# Reading a binder interface on a Roadblock/LAMTOR2 domain protein

A glycine sits in an exposed loop of this target. Having no side chain, it leaves its backbone open to a partner. The protein is an archaeal Roadblock/LAMTOR2 domain-containing protein, and the binder is a 91-residue helical minibinder.

Target sequence: MSSRKSTKVALEEILLELEKSDPDIEASALVRRDGLIMAAALPEGIDKTLVAAMTAAVLNIGSRALEELKRGSLKELLVRGENGLICIMRATSDSVLSTIVRSEANIGLVLVEMRKAVQKISQILT
Starting binder sequence: SSDEEIDELIAGLSPEDREKAEELLRLARELKRVRKDEKASAEVIREIARLVAENKNHELYRIVVIAIKDDPDLQIRFNVSLIDEIIAENQ

Predicted structure:
């Protein structure tokens, strides 16, 4: 369907806009819960399949932990390392926005920009 | 349907990548058959992950994801195994 190509392009544009809005956001991808990438804006050298697999694995373990502990559905997940962060935010019932973020980032501002992007993504996908 | 989606992905592959996709689908069927046998399923998952990681073709990854999408536990096990294989390939 031609709308599928148009949808992918629209989603990619949202990811590029997100990365422009905050230069501390180095990469972003919209990923289905099962690991299927729906759209990506990744720098050269980043393995798309690795990003997909890592996002899916982290998301599913986090979601299962919340469910087991009766803490509801996952909204956000932050993985903070010594040299940066991975931020994952629910976009739709079965997809998430995943970003790779510099350690110097203002996380509050990153999350604000991610919420704006997720809202636009949700409007396209629903 | 999953079968239609897989058929479309396979149609876009080179003949050699199509052969690899067919092997991955055979392994995915085997995985579903032995999914309750922890040792056998782990061995099949590792073989699937190794093939995907070796071939560095994202379309092969997509085919596997679609083939097992109805089984969340297999999805998690596959993605974790694949991470390990890709990291090993990069070293």
């Amino acid at each position: 369907m031609s709308s599928r190509k148009s949808t992918k392009v629209a989603l990619e544009e949202i990811l590029l806009e997100l990365e422009k809005s905050d230069p501390d956001i180095e990469a972003s991808a919209l990923v289905r819960r099962d690991g299927l990438i729906m759209a990506a804006a990744l720098p050269e050298g980043i393995d798309k399949t690795l990003v997909a697999a890592m996002t899916a694995a982290v998301l599913n373990i986090g979601s299962r932990a919340l469910e087991e502990l009766k803490r509801g559905s996952l909204k956000e997940l932050l993985v903070r390392g010594e040299n940066g962060l991975i931020c994952i935010m629910r976009a739709t019932s079965d997809s998430v926005l995943s970003t790779i973020v510099r350690s110097e980032a203002n996380i509050g501002l990153v999350l604000v920009e991610m919420r704006k992007a997720v809202q636009k993504i949700s409007q396209i996908l629903t | 349907s999953s079968d239609e989606e897989i058929d479309e992905l396979i149609a876009g592959l080179s003949p050699e990548d199509r052969e690899k996709a067919e092997e991955l689908l055979r392994l995915a069927r085997e995985l579903k058959r032995v999914r309750k046998d922890e040792k056998a399923s782990a061995e099949v998952i590792r073989e699937i992950a190794r093939l995907v990681a070796e071939n560095k073709n994202h379309e092969l990854y997509r085919i596997v994801v679609i083939a097992i999408k109805d089984d969340p536990d297999l999805q998690i096990r596959f993605n974790v195994s694949l991470i390990d294989e890709i990291i090993a390939e990069n070293q």

That glycine is G35 of the target. Around it lie D34, L36 and I37 in the same loop, R32 on a neighbouring strand, and a helix running from K48 to R64 that offers greasy L50 and M54, small A52, A53, A56 and A57, and polar T49 and N60. The starting binder was modelled against this surface with two helices. From helix 4, Y61 hydrogen-bonded through its side chain to the backbone of G35, with H58, R62 and V65 alongside; helix 5 contributed I76, N79, I83 and I86. Everything here is computed: a structure prediction model's view of the interface, not a laboratory assay, decided each outcome.

Each variant below was built on the template, meaning the best design so far.

## 1. Y61N

This substitution replaced the tyrosine at the centre of binder helix 4. In the template, Y61 lay against G35, T49 and A52 of the target and hydrogen-bonded to the backbone of G35.

Y61N was expected to weaken binding by a large margin, so the template stood. The model could no longer place the binder reliably, leaving no new contacts to read. Asparagine is polar and much smaller than tyrosine, and probably could not fill the same space.

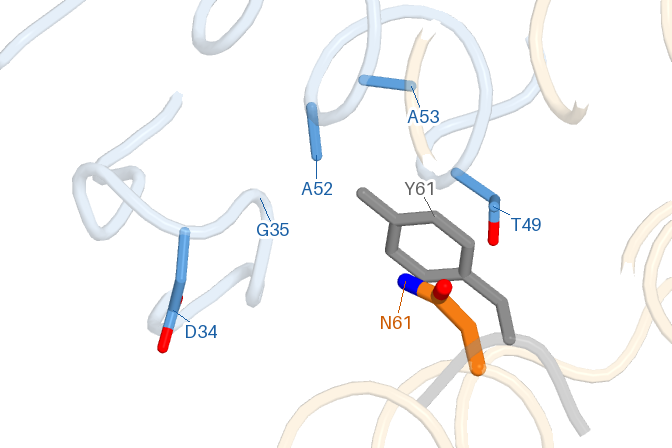
Close-up of Y61N, with the old side chain in gray, the new one in orange and target residues D34, G35, T49, A52 and A53 in blue. The close-ups each come from a single predicted structure, whose polar contacts are dashed; some don't hold up in repeat predictions, and the text doesn't count them.

## 2. Y61M

The same tyrosine was exchanged for methionine, a long, flexible, greasy side chain. The contacts at stake were again G35, T49 and A52, plus the hydrogen bond to G35.

With Y61M introduced, the predicted verdict for binding was a severe impairment, and the template was kept. Once more the binder had no dependable placement. Methionine has neither an aromatic ring nor a hydroxyl, so greasiness alone was probably not enough here.

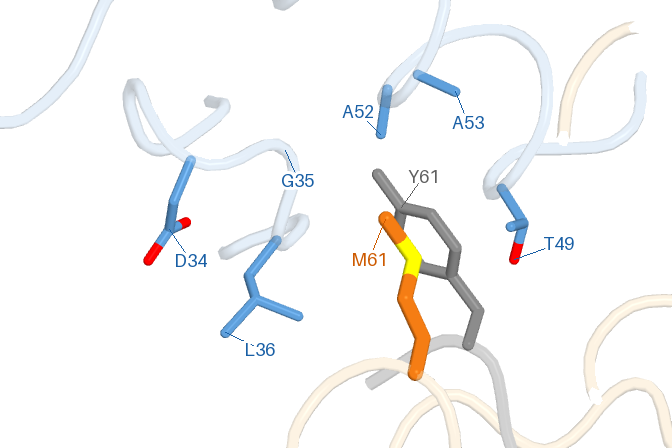
Close-up of Y61M, with target residues D34, G35, L36, T49, A52 and A53.

## 3. H58M/Y61E

Two substitutions fell one helical turn apart on helix 4. H58 had touched K48 and T49 of the target and hydrogen-bonded to T49; Y61 had its contacts with G35, T49 and A52.

H58M/Y61E against the template, on predicted binding: a large advantage to the template, which was retained. Neither new side chain could be assigned a trustworthy position. A negative charge beside the D34 loop is a plausible liability, but the two changes came together and their effects cannot be separated.

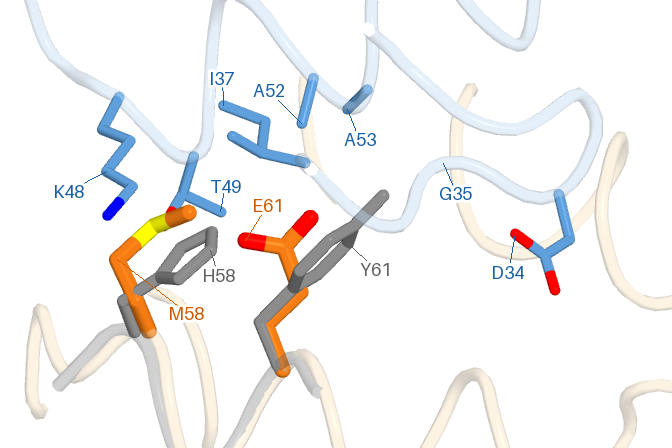
Close-up of H58M/Y61E laid onto the earlier design's pose, with target residues D34, G35, I37, K48, T49, A52 and A53.

## 4. K39D/E43A

Both positions are on binder helix 3, and neither K39 nor E43 had a steady contact with the target. The pair turned a positive charge negative and removed a negative one.

The predicted affinity flag for K39D/E43A read flat, and the template was left unchanged. The new residues made no steady target contact either. Distance from the target is the likely reason that even a reversed charge mattered so little.

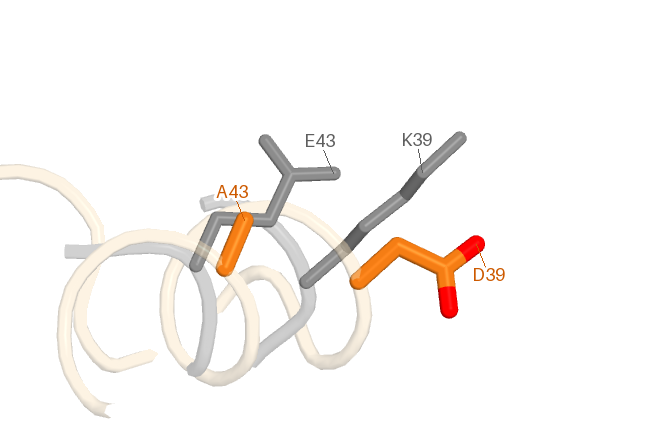
Close-up of K39D/E43A, where no target residue is close enough to be drawn.

## 5. R62G/I83Y

R62, on helix 4, had rested against target L36. I83, on helix 5, had sat among L50, A53 and M54, a greasy stretch of the target helix.

R62G/I83Y was expected to weaken binding, a plain loss rather than a collapse, and was not carried forward. G62 kept only a marginal contact with L36, and Y83 held L50 but lost A53 and M54. Elsewhere, binder E5 gained a salt bridge with target R32, which evidently did not compensate. The reduced cover over greasy target residues may explain the loss, though the share owed to each substitution is unknown.

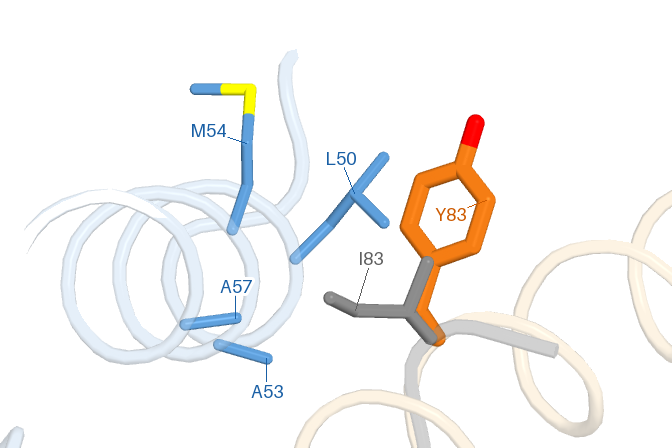
Close-up of I83Y, with target residues L50, A53, M54 and A57.

## 6. I76N

I76 stood near the start of helix 5, lying against N60 and R64 at the polar end of the target helix. The substitution put a polar amide in place of a greasy side chain.

If I76N is introduced, the predicted verdict for binding is a large improvement, and the variant became the new template. N76 still touched N60 but no longer R64, so the gain did not come from more contacts. Asparagine probably suits these polar neighbours better than isoleucine does.

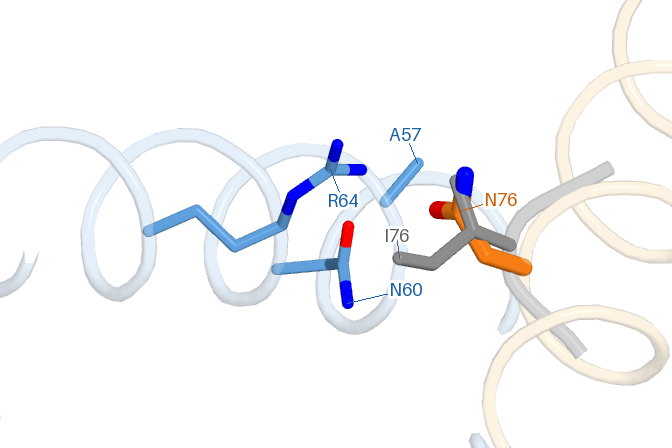
Close-up of I76N, with target residues A57, N60 and R64.

## 7. Y61V/I86H

With N76 now in place, this variant changed Y61 together with I86, a helix 5 residue that had lain against T49 and L50 of the target.

Y61V/I86H versus the template gave the template a large predicted advantage, so neither change was kept. The binder's placement was again unreliable. Valine is much smaller than tyrosine and has no hydroxyl, while histidine is more polar than isoleucine; either could have hurt, and the pair does not show which did.

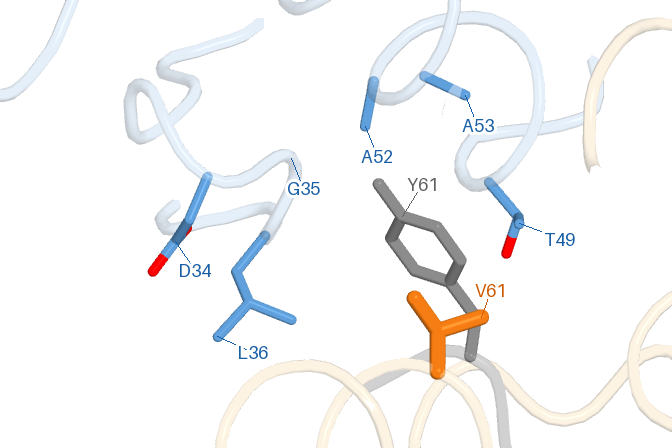
Close-up of Y61V, with target residues D34, G35, L36, T49, A52 and A53.

## 8. Y61E/I86T

The same two positions changed again, this time to glutamate and threonine. Y61 had its usual contacts with G35, T49 and A52, and I86 its contacts with T49 and L50.

The predicted affinity flag for Y61E/I86T pointed sharply down, and the template was unchanged. No credible position emerged for either new side chain. Both substitutions traded greasy surface for polarity, a likely cost, but the blame cannot be divided between them.

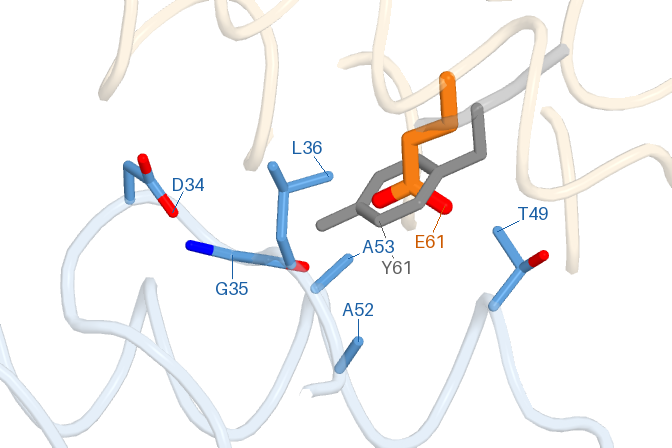
Close-up of Y61E, with target residues D34, G35, L36, T49, A52 and A53.

## 9. V65N/I83M

V65, on helix 4, touched D34 and L36 of the target in the current template. I83 held L50, A53 and M54 from helix 5.

V65N/I83M was expected to weaken binding, again by a plain margin, and was set aside. N65 had only a marginal contact with D34 and none with L36; M83 kept L50 and M54 but lost A53. Polar asparagine is a poor partner for leucine, which may account for part of the loss, but the pair was not tested apart.

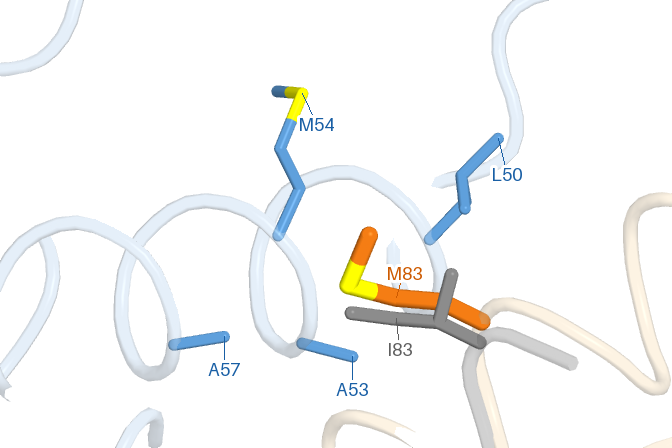
Close-up of I83M, with target residues L50, A53, M54 and A57.

## 10. D3E/K69R

D3, on helix 1, had no steady target contact. K69, in the loop between helices 4 and 5, made only faint contact with R32 and D34 of the target. Both substitutions preserved charge.

With D3E/K69R introduced, the predicted verdict for binding was improvement, and both changes entered the template. E3 remained out of contact, while R69 formed a salt bridge with D34 despite sitting close to the like-charged R32. That salt bridge is the likelier source of the gain, although neither change was tested alone.

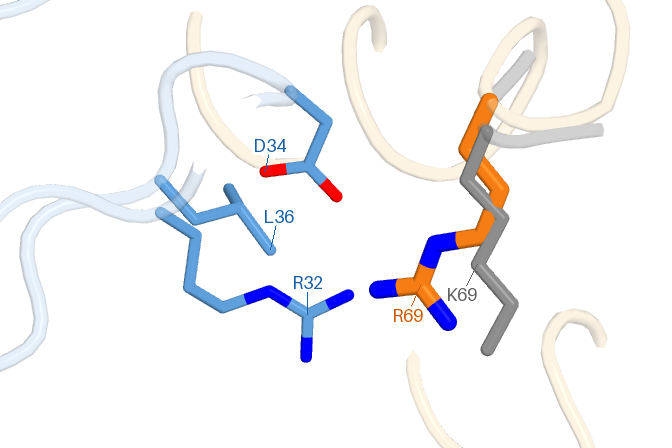
Close-up of K69R, with target residues R32, D34 and L36.

## 11. E16K

E16, on helix 2, had no steady contact with the target. The substitution reversed its charge.

E16K versus the template was a predicted tie, and the template stayed as it was. K16 also found no steady target contact, so the position is probably too remote for its charge to count.

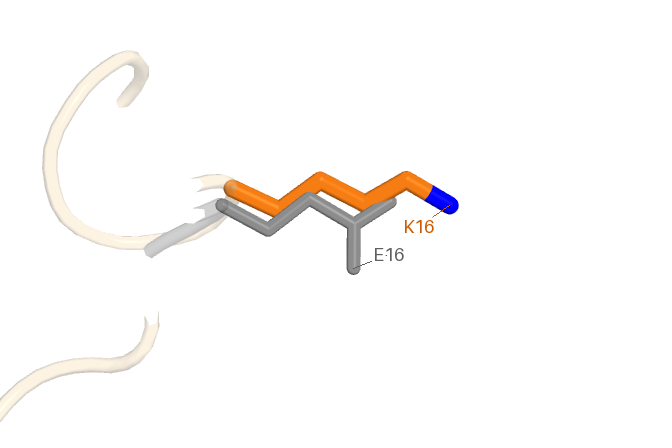
Close-up of E16K, where no target residue is close enough to be drawn.

## 12. E43A

This helix 3 substitution had appeared earlier alongside K39D; here it stood alone. E43 still had no steady contact with the target.

The flag for E43A, in predicted affinity, was flat, and the change was not adopted. A43 was equally detached from the target. Losing a charge this far from the interface appears to cost little, in keeping with the earlier pair.

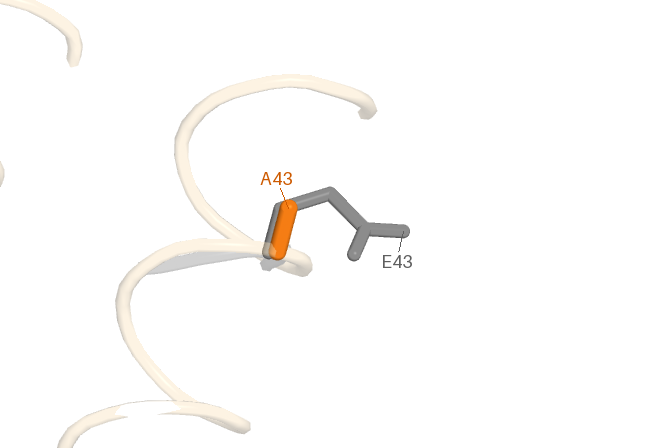
Close-up of E43A, where no target residue is close enough to be drawn.

## 13. I66K

I66, on helix 4, lay against target L36. Lysine at this position replaced a greasy side chain with a long, positively charged one.

I66K was expected to weaken binding severely, and the template was retained. The model lost confidence in where the binder sat. A charge next to leucine, without a recorded partner to offset it, is the probable fault.

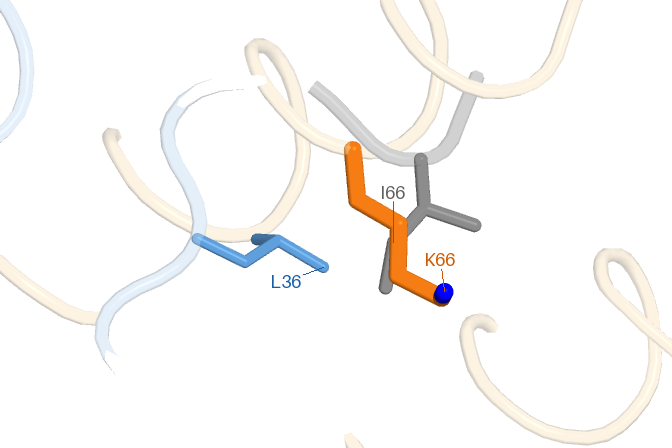
Close-up of I66K laid onto the earlier design's pose, with target residue L36.

## 14. Q75V

Q75, at the start of helix 5, rested against D34 of the target. Valine is shorter and has no polar group.

If Q75V is introduced, the predicted verdict for binding is improvement, and V75 joined the template. It still touched D34. Nearby, the side chain of N79 gained a hydrogen bond to the backbone of D34, while R69 lost its salt bridge with that residue. The new hydrogen bond may have outweighed the lost salt bridge, but the contacts alone do not settle it.

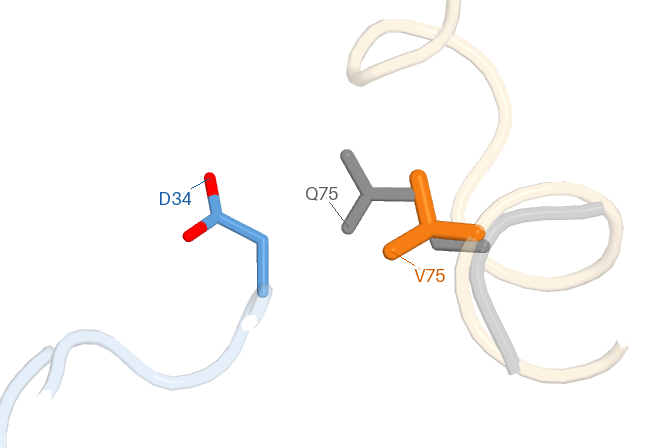
Close-up of Q75V, with target residue D34.

## 15. Y61F/R69K

Phenylalanine keeps the aromatic ring of Y61 but drops its hydroxyl. The second substitution restored the starting design's lysine at position 69, where R69 now sat close to target R32 without a salt bridge to D34.

Y61F/R69K versus the template gave a plain predicted advantage to the template, which was kept. F61 still lay against G35, T49 and A52 but lost the hydrogen bond to G35, and K69 stayed near the like-charged R32. The missing hydrogen bond is a reasonable suspect, though the lysine may have contributed.

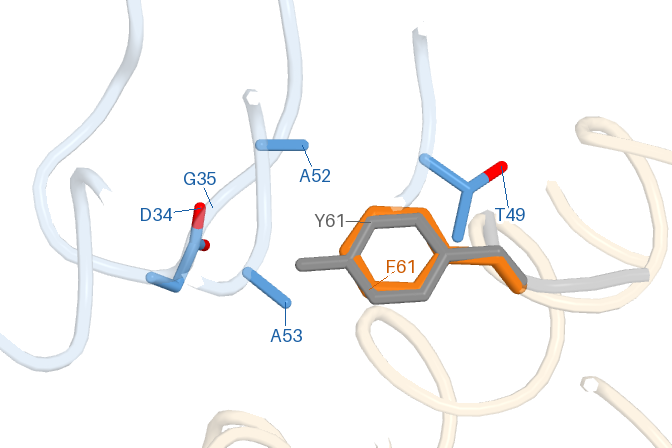
Close-up of Y61F, with target residues D34, G35, T49, A52 and A53.

## 16. N79W

N79, on helix 5, hydrogen-bonded to the backbone of D34 and touched A53 of the target. Tryptophan offered a much larger aromatic surface.

The predicted affinity flag for N79W was flat, so N79 remained. W79 spread over D34, G35, A53, A56 and A57, R69 regained its salt bridge with D34, and N76 hydrogen-bonded to N60. Against that, N79's own hydrogen bond disappeared, and V65 and V75 let go of D34. Gains and losses may simply have offset one another.

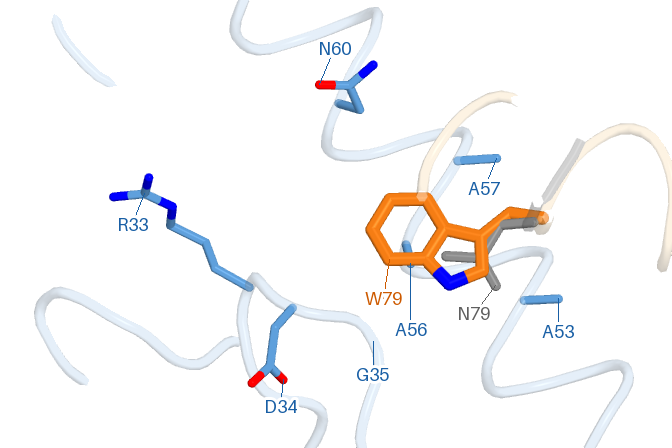
Close-up of N79W, with target residues R33, D34, G35, A53, A56, A57 and N60.

## The final design

The best design carried D3E, K69R, I76N and Q75V, and was predicted to be far better than the starting binder.

Final binder sequence: SSEEEIDELIAGLSPEDREKAEELLRLARELKRVRKDEKASAEVIREIARLVAENKNHELYRIVVIAIRDDPDLVNRFNVSLIDEIIAENQ

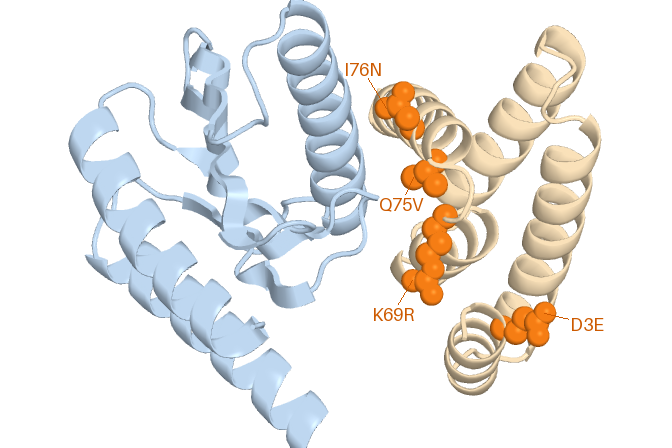
The whole final complex, with the target in pale blue, the binder in pale orange and the side chains that differ from the start as orange spheres.

## What this target wants from a binder

The predictions favor a tyrosine at binder position 61, set against G35, T49 and A52. Asparagine and methionine each failed there alone; phenylalanine, tested with a second change, fared less badly, which suggests that the ring matters and the hydroxyl adds to it. Valine and glutamate also failed, but always in company.

Around that tyrosine, the target's greasy residues call for greasy partners. I66 against L36 is the clearest case, since lysine alone was ruinous. V65 near L36, I83 over L50, A53 and M54, and I86 beside T49 and L50 point the same way, less firmly, because they changed only in pairs. R62 over L36 and H58 at T49 are best kept too, on equally indirect evidence.

Toward N60 the preference reverses: asparagine at 76 was strongly favored over isoleucine. Beside D34, valine at 75 was favored over glutamine, and arginine at 69 looks preferable to lysine, although its salt bridge came and went and R32 sits close by. Position 79 accepted either asparagine or tryptophan.

What to avoid is a charge facing L36, a small or non-aromatic residue at 61, and a greasy side chain at 76. Positions 16 and 43, away from the target, offer little to gain or lose.